Designing an antibody against a cupin domain protein

The target is a cupin domain-containing protein from a candidate division WOR-3 bacterium.

Target sequence: MKIKKIEEVKPEIPQMPGTKNVTIQWLFTKNDGAPHYAMRLFTIKPGGEIPVHSHTDMEHEILIIEGEAMMKDGISEVLVKRGDALLILPNEKHGFTNNSNIPFRFICVIPLLK

Starting antibody Fv, with heavy chain (HC) and light chain (LC) each numbered sequentially: VH: QVQLQESGPGLVKPSETLSLTCTVSGGSISSGYFSLGWIRQPPGKGLEWIGSILTDGRTNYNPSLKSRVTISVDTSKNQFSLKMNSMTAADTAVYYCARPGNERLARGIYRITYNFLYWGQGTLVTVSS VL: QSALTQPPSVSGAPGQRVAISCTGSSANIGSGNYIHWYQQLPRTAPKLLIYGNSNRISGVPDRFSGSQSGTSASLVITGLQPEDEADYFCQSYELSTGQYVFGTGTKVTVL

Modelled complex:
């Protein structure tokens, strides 16, 4: 069993191009001994953005834990806020824009590729 | 079931301010999350987006018009408003309010499409002395 | 300033096929930017026909179809009917700027 405090996990800049004011914290990964999933925490500062993108081989299971943002898919947008859970399937376009004055933070669980 | 109706003066003098109202019926804007756009069409010409507003007051404007346009919402009256300053003959057009489709995904969660599904019938505004 | 260019007019006889082009740039067609199409009958408000490049609105006849390739989109009307005589507009939403952009419009004439 492993337990971590979120504030003790070092924030990193995501490697995905085009992000603005976004950090990622890898809470549990393969390096921690997790065999099937990685748990990640994203923080988008006010005015920040994850651009619209998609993935072919994985779903995202997301829980919003702080703030609000516009989730975009290119055709539409949805205001999502703390307490909302999202399932994003493979090949579904998604992005987030934080137009608010507080941080937007979500837990994102992804499968580990073999 | 959702209906939009523009109202306001049909004639505006040069240099004066246009003020139009869009009244929404068939649903309360205070019980959902909606967007509304203002679009105009000069006689015999194409469509021009003026700007859009969300029911929470967030706005976005056509940059070529932004300096003289204000869009606002009054949820208690189920209304959206357009003000456009410094009117000229080039601003003579039919003015439409229009709204994207929205889909309720869950309680309090709405998807707003980037298009215009519901339109008012339009109101002609003539700028003339 | 962003623009979507359409031919000013196209024509066809009843039963024929017409195609309406909508030409833009990578800022407003493709690369995550979608095209929507409207029909405007004389003296009426526009009516949404196609959204997201190719999806018909409920009640729109299947003789209307849309497609997108590169920085261009197309609305095709097969089996042209007299009631299809109208103006047609394409429209995009530029994700990078949040702007709605309409095409220049095309008058379809039924001969």
């Amino acid at each position: 069993m492993k337990i971590k405090k979120i504030e003790e996990v070092k924030p990193e800049i995501p490697q995905m191009p085009g992000t603005k004011n976004v950090t990622i914290q890898w809470l549990f990964t393969k390096n921690d001994g997790a065999p099937h999933y990685a748990m990640r925490l994203f923080t988008i500062k006010p005015g920040g953005e994850i651009p619209v993108h998609s993935h072919t081989d994985m779903e995202h299971e997301i829980l919003i834990i702080e703030g609000e943002a516009m989730m975009k898919d290119g055709i539409s947008e949805v205001l999502v806020k703390r307490g909302d859970a999202l399932l994003i399937l493979p090949n579904e376009k998604h992005g987030f824009t934080n137009n608010s004055n507080i941080p937007f933070r979500f837990i994102c669980v992804i499968p580990l590729l073999k | 079931q959702v209906q939009l109706q523009e109202s306001g003066p049909g004639l505006v003098k040069p240099s004066e301010t246009l003020s139009l109202t869009c009244t929404v019926s068939g649903g309360s804007i205070s019980s959902g999350y909606f967007s509304l756009g203002w679009i105009r069409q000069p006689p015999g010409k194409g469509l021009e987006w003026i700007g859009s507003i969300l029911t929470d007051g967030r706005t976005n404007y056509n940059p070529s018009l932004k300096s003289r346009v204000t869009i606002s919402v009054d949820t208690s009256k189920n209304q959206f408003s357009l003000k456009m300053n410094s009117m000229t003959a080039a601003d003579t057009a039919v003015y439409y309010c229009a709204r994207p489709g929205n889909e309720r995904l869950a309680r309090g969660i709405y998807r707003i499409t980037y298009n215009f599904l519901y339109w008012g019938q339009g109101t002609l505004v003539t700028v003339s002395s | 300033q962003s623009a979507l260019t359409q031919p000013p007019s196209v024509s066809g006889a009843p039963g024929q096929r017409v195609a309406i082009s909508c030409t833009g740039s990578s800022a407003n067609i493709g690369s995550g930017n979608y095209i929507h199409w409207y029909q405007q009958l004389p003296r009426t408000a526009p009516k949404l026909l196609i959204y997201g490049n190719s999806n018909r609105i409920s009640g729109v006849p299947d003789r209307f179809s849309g497609s997108q390739s590169g920085t261009s989109a197309s609305l095709v009307i097969t089996g042209l009917q007299p009631e299809d005589e109208a103006d047609y507009f394409c429209q995009s939403y530029e994700l990078s700027t949040g702007q709605y952009v309409f095409g220049t419009g095309t008058k379809v004439t039924v001969l």

All structures and outcomes here are computed by a structure prediction model, not measured, and real binding may differ.

Step 1. What happens when the starting template takes I to T at HC position 112, with G to S at position 32, Y to F at position 34 and G to R at position 52 of the LC?

Prediction: Predicted binding is much weaker, and the template stays. Originally, HC I112 pairs its backbone with target E77, while LC Y34 rests against target G74 and I75 and hydrogen-bonds to K93. Both glycines only graze the target. Phenylalanine lacks the hydroxyl for that bond, but the variant cannot be placed reliably, so the cause remains open.

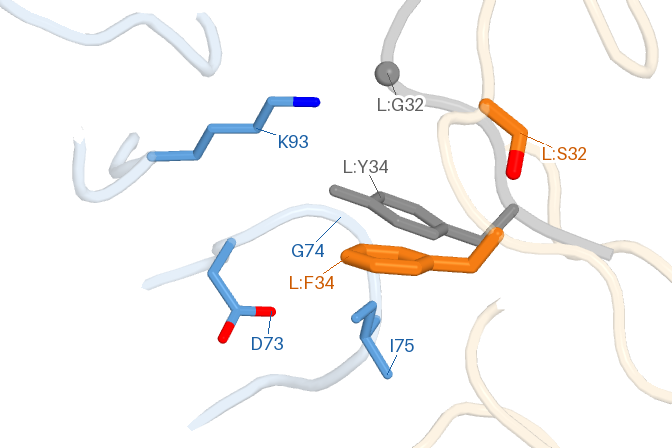
LC Y to F at position 34 and G to S at position 32, overlaid on the earlier pose near target G74, I75 and K93, with old side chains gray, new ones orange and target residues blue. In every panel, a dashed line is a polar contact in that particular model; the description keeps to bonds found in a majority of the models.

Step 2. How does the template respond to N to T at HC position 102, with I to P at position 57, E to D at position 94 and G to H at position 98 of the LC?

Prediction: The modelled interface improves, and this becomes the template. None of the old residues touches the target steadily, and of the new ones only LC H98 does, hydrogen-bonding to target E49 and K72. Elsewhere, HC R58 bonds to target N99, and HC D56 comes near the like-charged target E68. Histidine, able to donate and accept hydrogen bonds, plausibly contributes, though it is not tested alone.

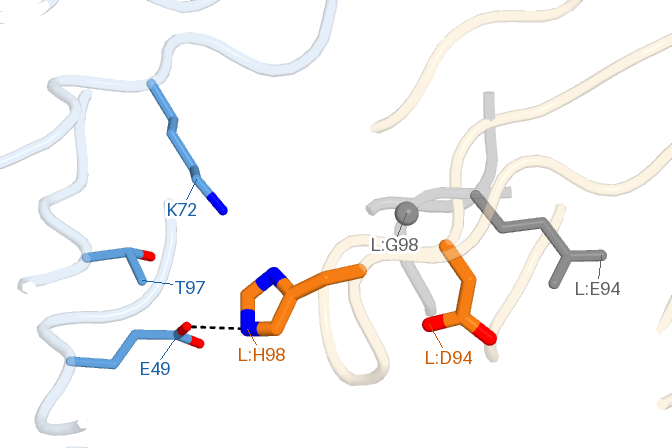
LC G to H at position 98 and E to D at position 94, with target E49, K72 and T97.

Step 3. What is the effect of Y to E at LC position 34?

Prediction: The substitution is predicted to be strongly deleterious and is dropped. Glutamate gains a salt bridge to target K93 and a backbone hydrogen bond with G74, but gives up the ring's packing on G74 and I75. HC R58 also stops packing on target N99. Covering this loop appears to matter more than pairing charges.

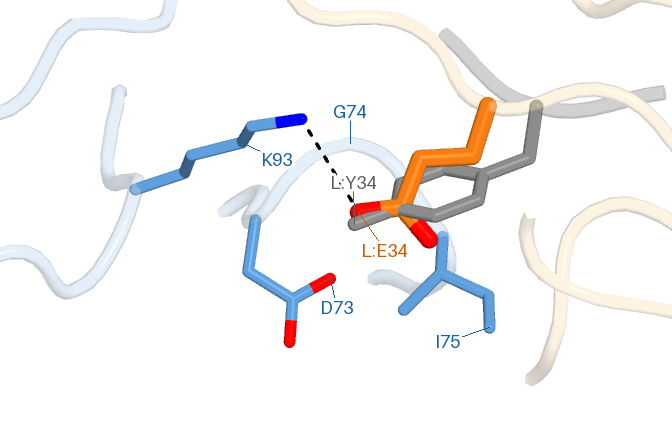
LC Y to E at position 34, with target D73, G74, I75 and K93.

Step 4. What about D to N at HC position 56, in CDR-H2?

Prediction: Predicted binding is essentially unchanged, so the aspartate stays. The neutral amide replaces a like-charge approach to target E68 with a hydrogen bond. However, HC R58 loses its bond to target N99 while settling against S100, and LC L95 leaves target V52. These gains and losses may cancel.

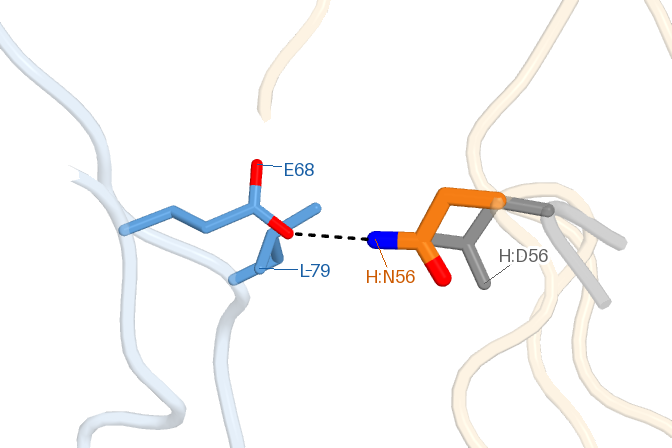
HC D to N at position 56, with target E68 and L79.

Step 5. How does N to F at HC position 115, in CDR-H3, fare?

Prediction: The variant is predicted to bind more tightly and becomes the template. Asparagine has no steady contact, whereas phenylalanine packs on target I75, probably helping to bury that nonpolar side chain. LC L95 also gains a backbone hydrogen bond to target K72 as LC H98 loses its own bond there. HC D56 eases away from target E68, and HC R58 loses its packing on target N99.

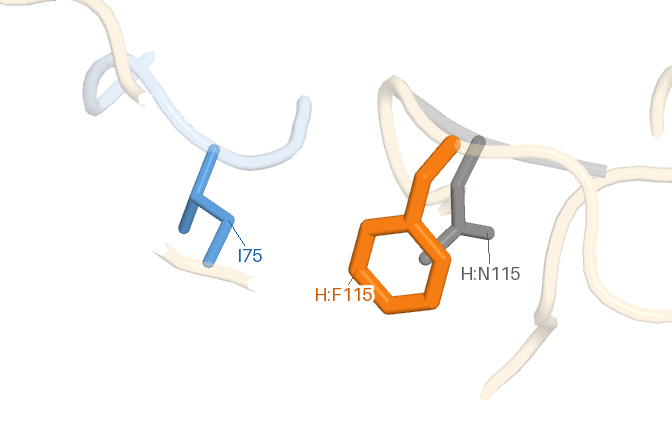
HC N to F at position 115, with target I75.

Step 6. What follows from T to I at HC position 113, with G to R at position 32, Y to N at position 34 and L to G at position 95 of the LC?

Prediction: The modelled interface deteriorates sharply, and the template is retained. LC R32 gains a salt bridge to target E49, but LC H98 loses its bond to that residue, and the bridge from HC R58 to target E68 breaks. LC G95 keeps the backbone bond to target K72 without leucine's packing on V52 and G74. LC N34 still meets target G74 and I75, and HC position 113 remains peripheral. Lost nonpolar bulk is one possible cause.

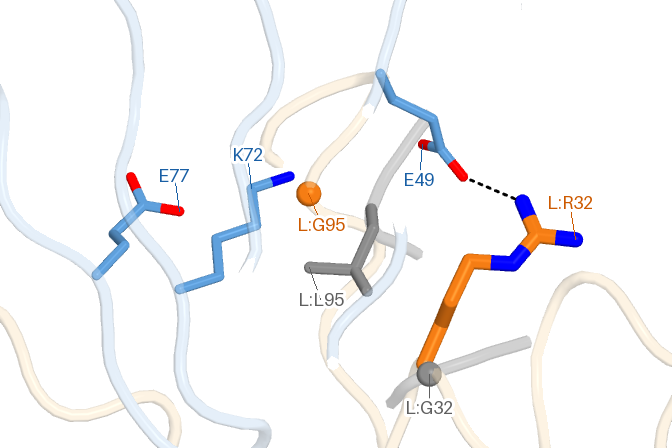
LC L to G at position 95 and G to R at position 32, with the old binder overlaid on the new pose near target E49, K72 and E77.

Step 7. What does F to Y at HC position 34, in CDR-H1, do?

Prediction: It is predicted to be neutral and is not kept. Neither ring touches the target steadily, so the added hydroxyl presumably finds no partner there.

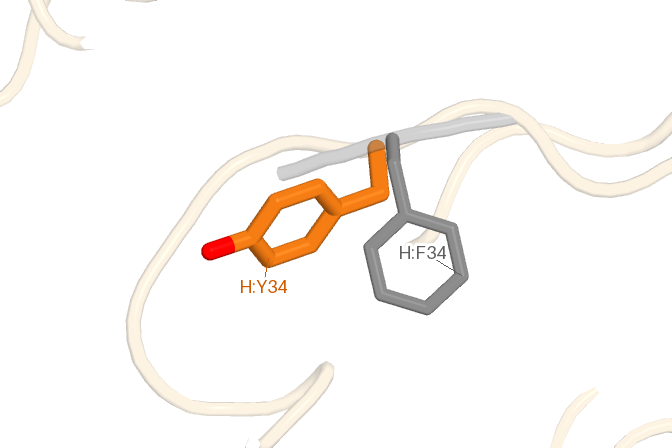
HC F to Y at position 34, with no target residue close enough to draw.

Step 8. What comes of Y to F at position 110 and T to G at position 113 of the HC, with H to Q at position 36 and G to R at position 52 of the LC?

Prediction: Together they are expected to hurt, and none is kept. Both HC positions only brush the target before and after. LC R52 now packs on target I75 and bonds to its backbone, but LC Q36 lacks histidine's contact with it. HC F115 also leaves target I75, and HC Y114 loses its backbone pairing there. Disturbing the grip on that residue may outweigh the new contacts.

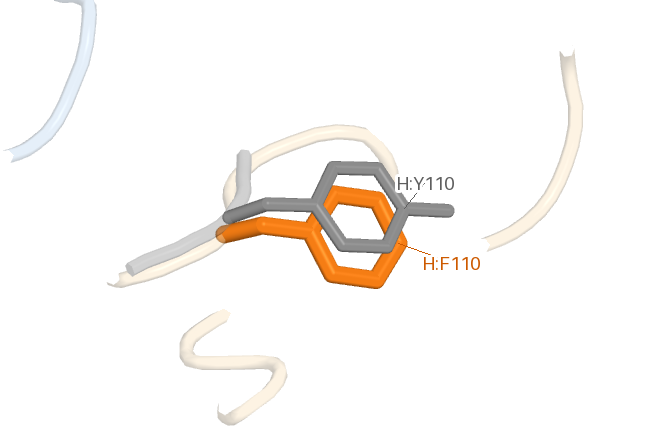
HC Y to F at position 110, with no target residue close enough to draw.

Step 9. What results from R to D at position 111, I to R at position 112 and F to M at position 115 of the HC, with N to L at LC position 33?

Prediction: The design is predicted to bind far more weakly and is discarded. In the template, HC R111 bonds to target S76 and lies against V78, HC I112 pairs with target E77, HC F115 covers target I75, and LC N33 skims target G74. The variant has no dependable pose. Reversing a charge near acidic target D73 and E77 could be costly, but no substitution can be singled out.

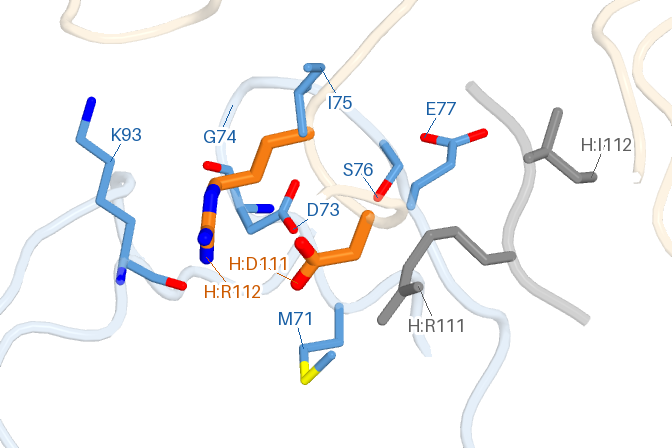
HC R to D at position 111 and I to R at position 112, overlaid on the earlier pose near target D73, S76 and E77.

Step 10. And I to Y at HC position 112 on its own?

Prediction: Predicted binding is weaker, so isoleucine stays. The backbone bond to target E77 survives, but neighbouring HC R111 exchanges its bond to target S76 and packing on V78 for a salt bridge with D73. HC R58 also loses its bridge to target E68. The larger ring may shift how the loop sits along the target strand.

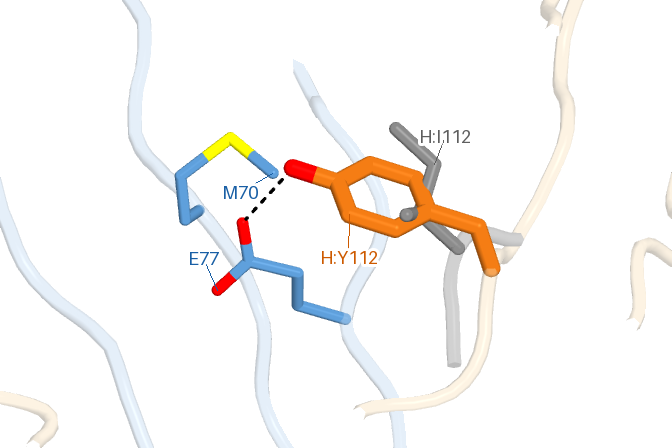
HC I to Y at position 112, with target M70 and E77.

Step 11. How does Y to W at LC position 34 compare with the template?

Prediction: The modelled interface deteriorates, and tyrosine is retained. Tryptophan still covers target G74 and I75 and also packs on K93. LC Y51 reaches target I75, but HC F115 leaves it, and LC L95 comes away from target V52 and G74. The bigger ring seems to gain contact at its neighbours' expense.

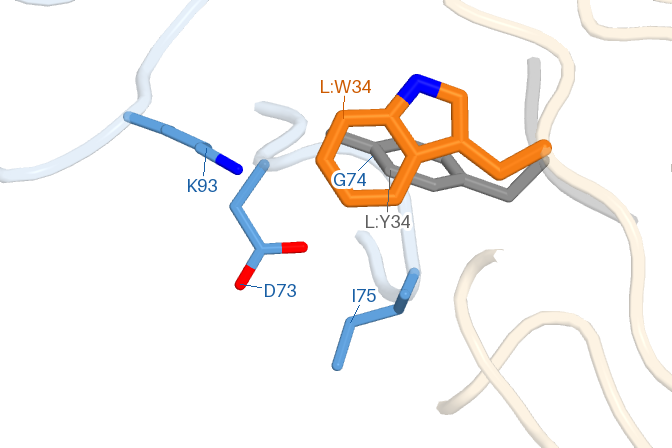
LC Y to W at position 34, with the old binder overlaid on the new pose near target G74, I75 and K93.

Step 12. What happens with R to K at position 111, I to L at position 112 and Y to H at position 114 of the HC, plus Y to L at LC position 34?

Prediction: The combination is expected to hurt greatly, leaving the template as it was. HC L112 and H114 preserve the backbone pairing, but H114 no longer covers target G74. HC K111 bridges to target D73, without arginine's bond to S76 or packing on V78. LC L34 and HC F115 both lose target I75. Thinner packing may explain the decline, despite new contacts from LC Y51 and Y93, though the substitutions cannot be separated.

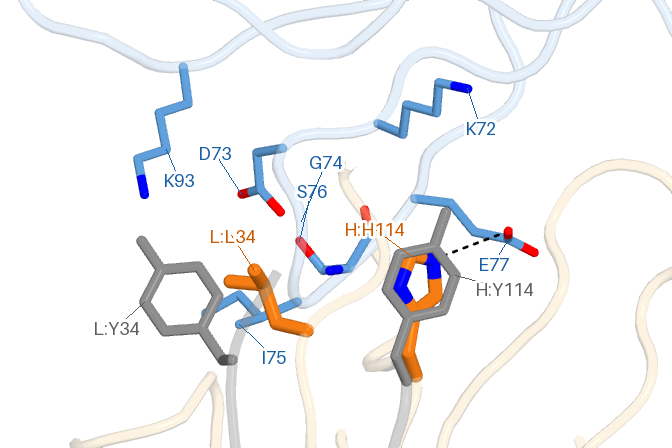
HC Y to H at position 114 and LC Y to L at position 34, with target G74, I75, S76 and E77.

Step 13. What is the outcome of R to Q at HC position 111?

Prediction: The substitution is predicted to be deleterious, and arginine stays. Glutamine keeps the bond to target S76 and the packing on S76 and V78, while HC Y33 gains contact with target M70. The contacts do not explain the loss, although arginine's positive charge may suit this acidic stretch.

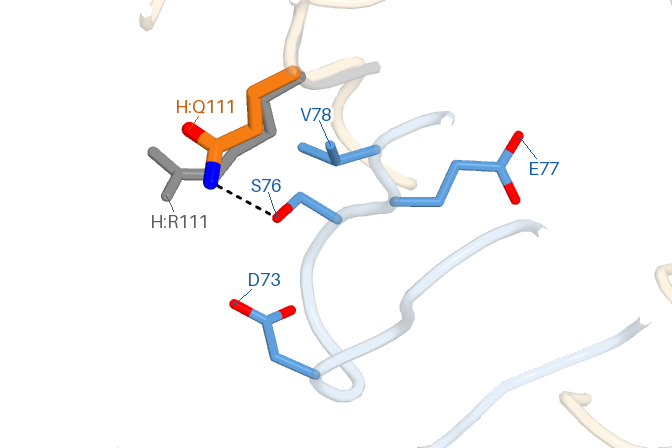
HC R to Q at position 111, with target D73, S76, E77 and V78.

Step 14. What does T to F at HC position 113 bring?

Prediction: Predicted binding is stronger, and the variant becomes the template. Threonine only grazes target I75 and S76, while phenylalanine packs on both, and HC F115 withdraws from I75. LC Y34 regains its bond to target K93, and HC R58 packs on target N99 again, although HC D56 returns toward target E68. The ring likely supplies reach that threonine, and the isoleucine and glycine tried in combinations, lack.

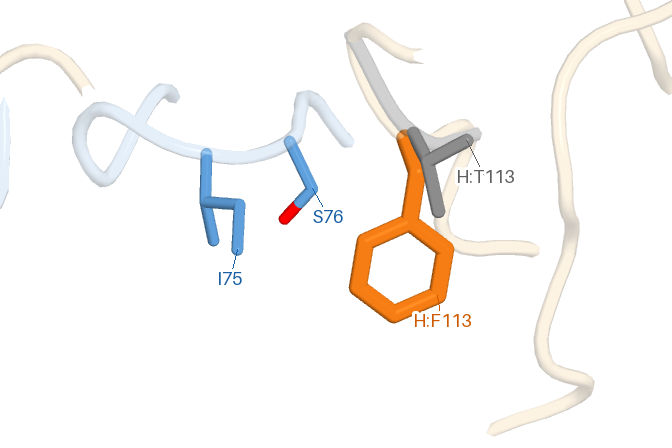
HC T to F at position 113, with target I75 and S76.

Step 15. What if HC position 115 goes from F back to N?

Prediction: The change is predicted to be neutral, so phenylalanine remains. Neither residue now contacts the target steadily, though LC H36 loses its packing on target I75. HC F113 appears to have taken over the role of HC F115.

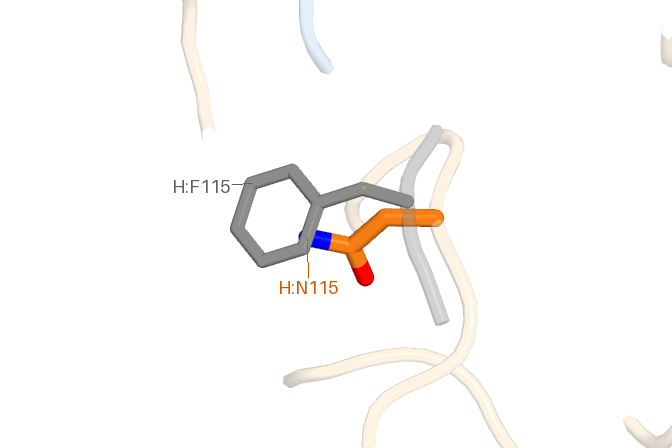
HC F to N at position 115, with no target residue close enough to draw.

The best design is the template from step 14, which has a confidently modelled interface and is predicted to bind much more tightly than the start. It carries HC T102, F113 and F115, and LC P57, D94 and H98.

Final sequence: VH: QVQLQESGPGLVKPSETLSLTCTVSGGSISSGYFSLGWIRQPPGKGLEWIGSILTDGRTNYNPSLKSRVTISVDTSKNQFSLKMNSMTAADTAVYYCARPGTERLARGIYRIFYFFLYWGQGTLVTVSS VL: QSALTQPPSVSGAPGQRVAISCTGSSANIGSGNYIHWYQQLPRTAPKLLIYGNSNRPSGVPDRFSGSQSGTSASLVITGLQPEDEADYFCQSYDLSTHQYVFGTGTKVTVL

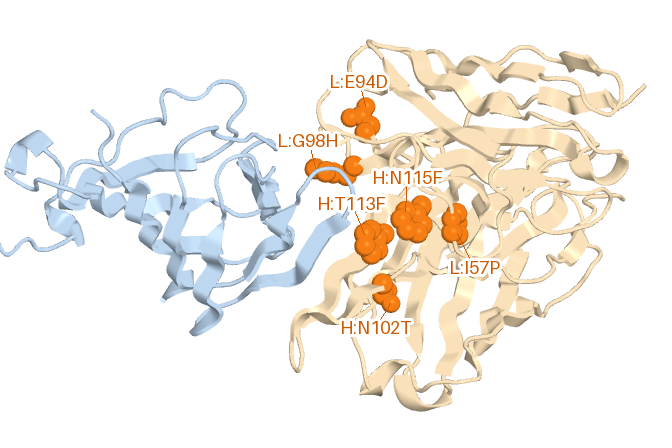
The whole final complex, with the target pale blue, the binder pale orange and side chains that differ from the start as orange spheres.

The predictions favor a binder that grips the target's G74–I75 loop and the strand from S76 to L79. HC I112 and Y114 pair with this backbone, and the aromatic HC F113, HC Y114 and LC Y34, together with LC H36, surround target I75. Tyrosine is preferred at LC position 34, where it also bonds to target K93, as are arginine over glutamine at HC position 111 and isoleucine over tyrosine at HC position 112. Around this core, HC Y33, HC L105 and LC L95 provide nonpolar packing on target L79, V78 and V52, respectively, while LC H98 and HC R58 offer polar partners for target E49 and E68.

The predictions argue against trading packing for a salt bridge, enlarging LC position 34 or HC position 112, and replacing several core residues at once. They favor a ring that reaches target I75 while leaving the backbone pairing intact.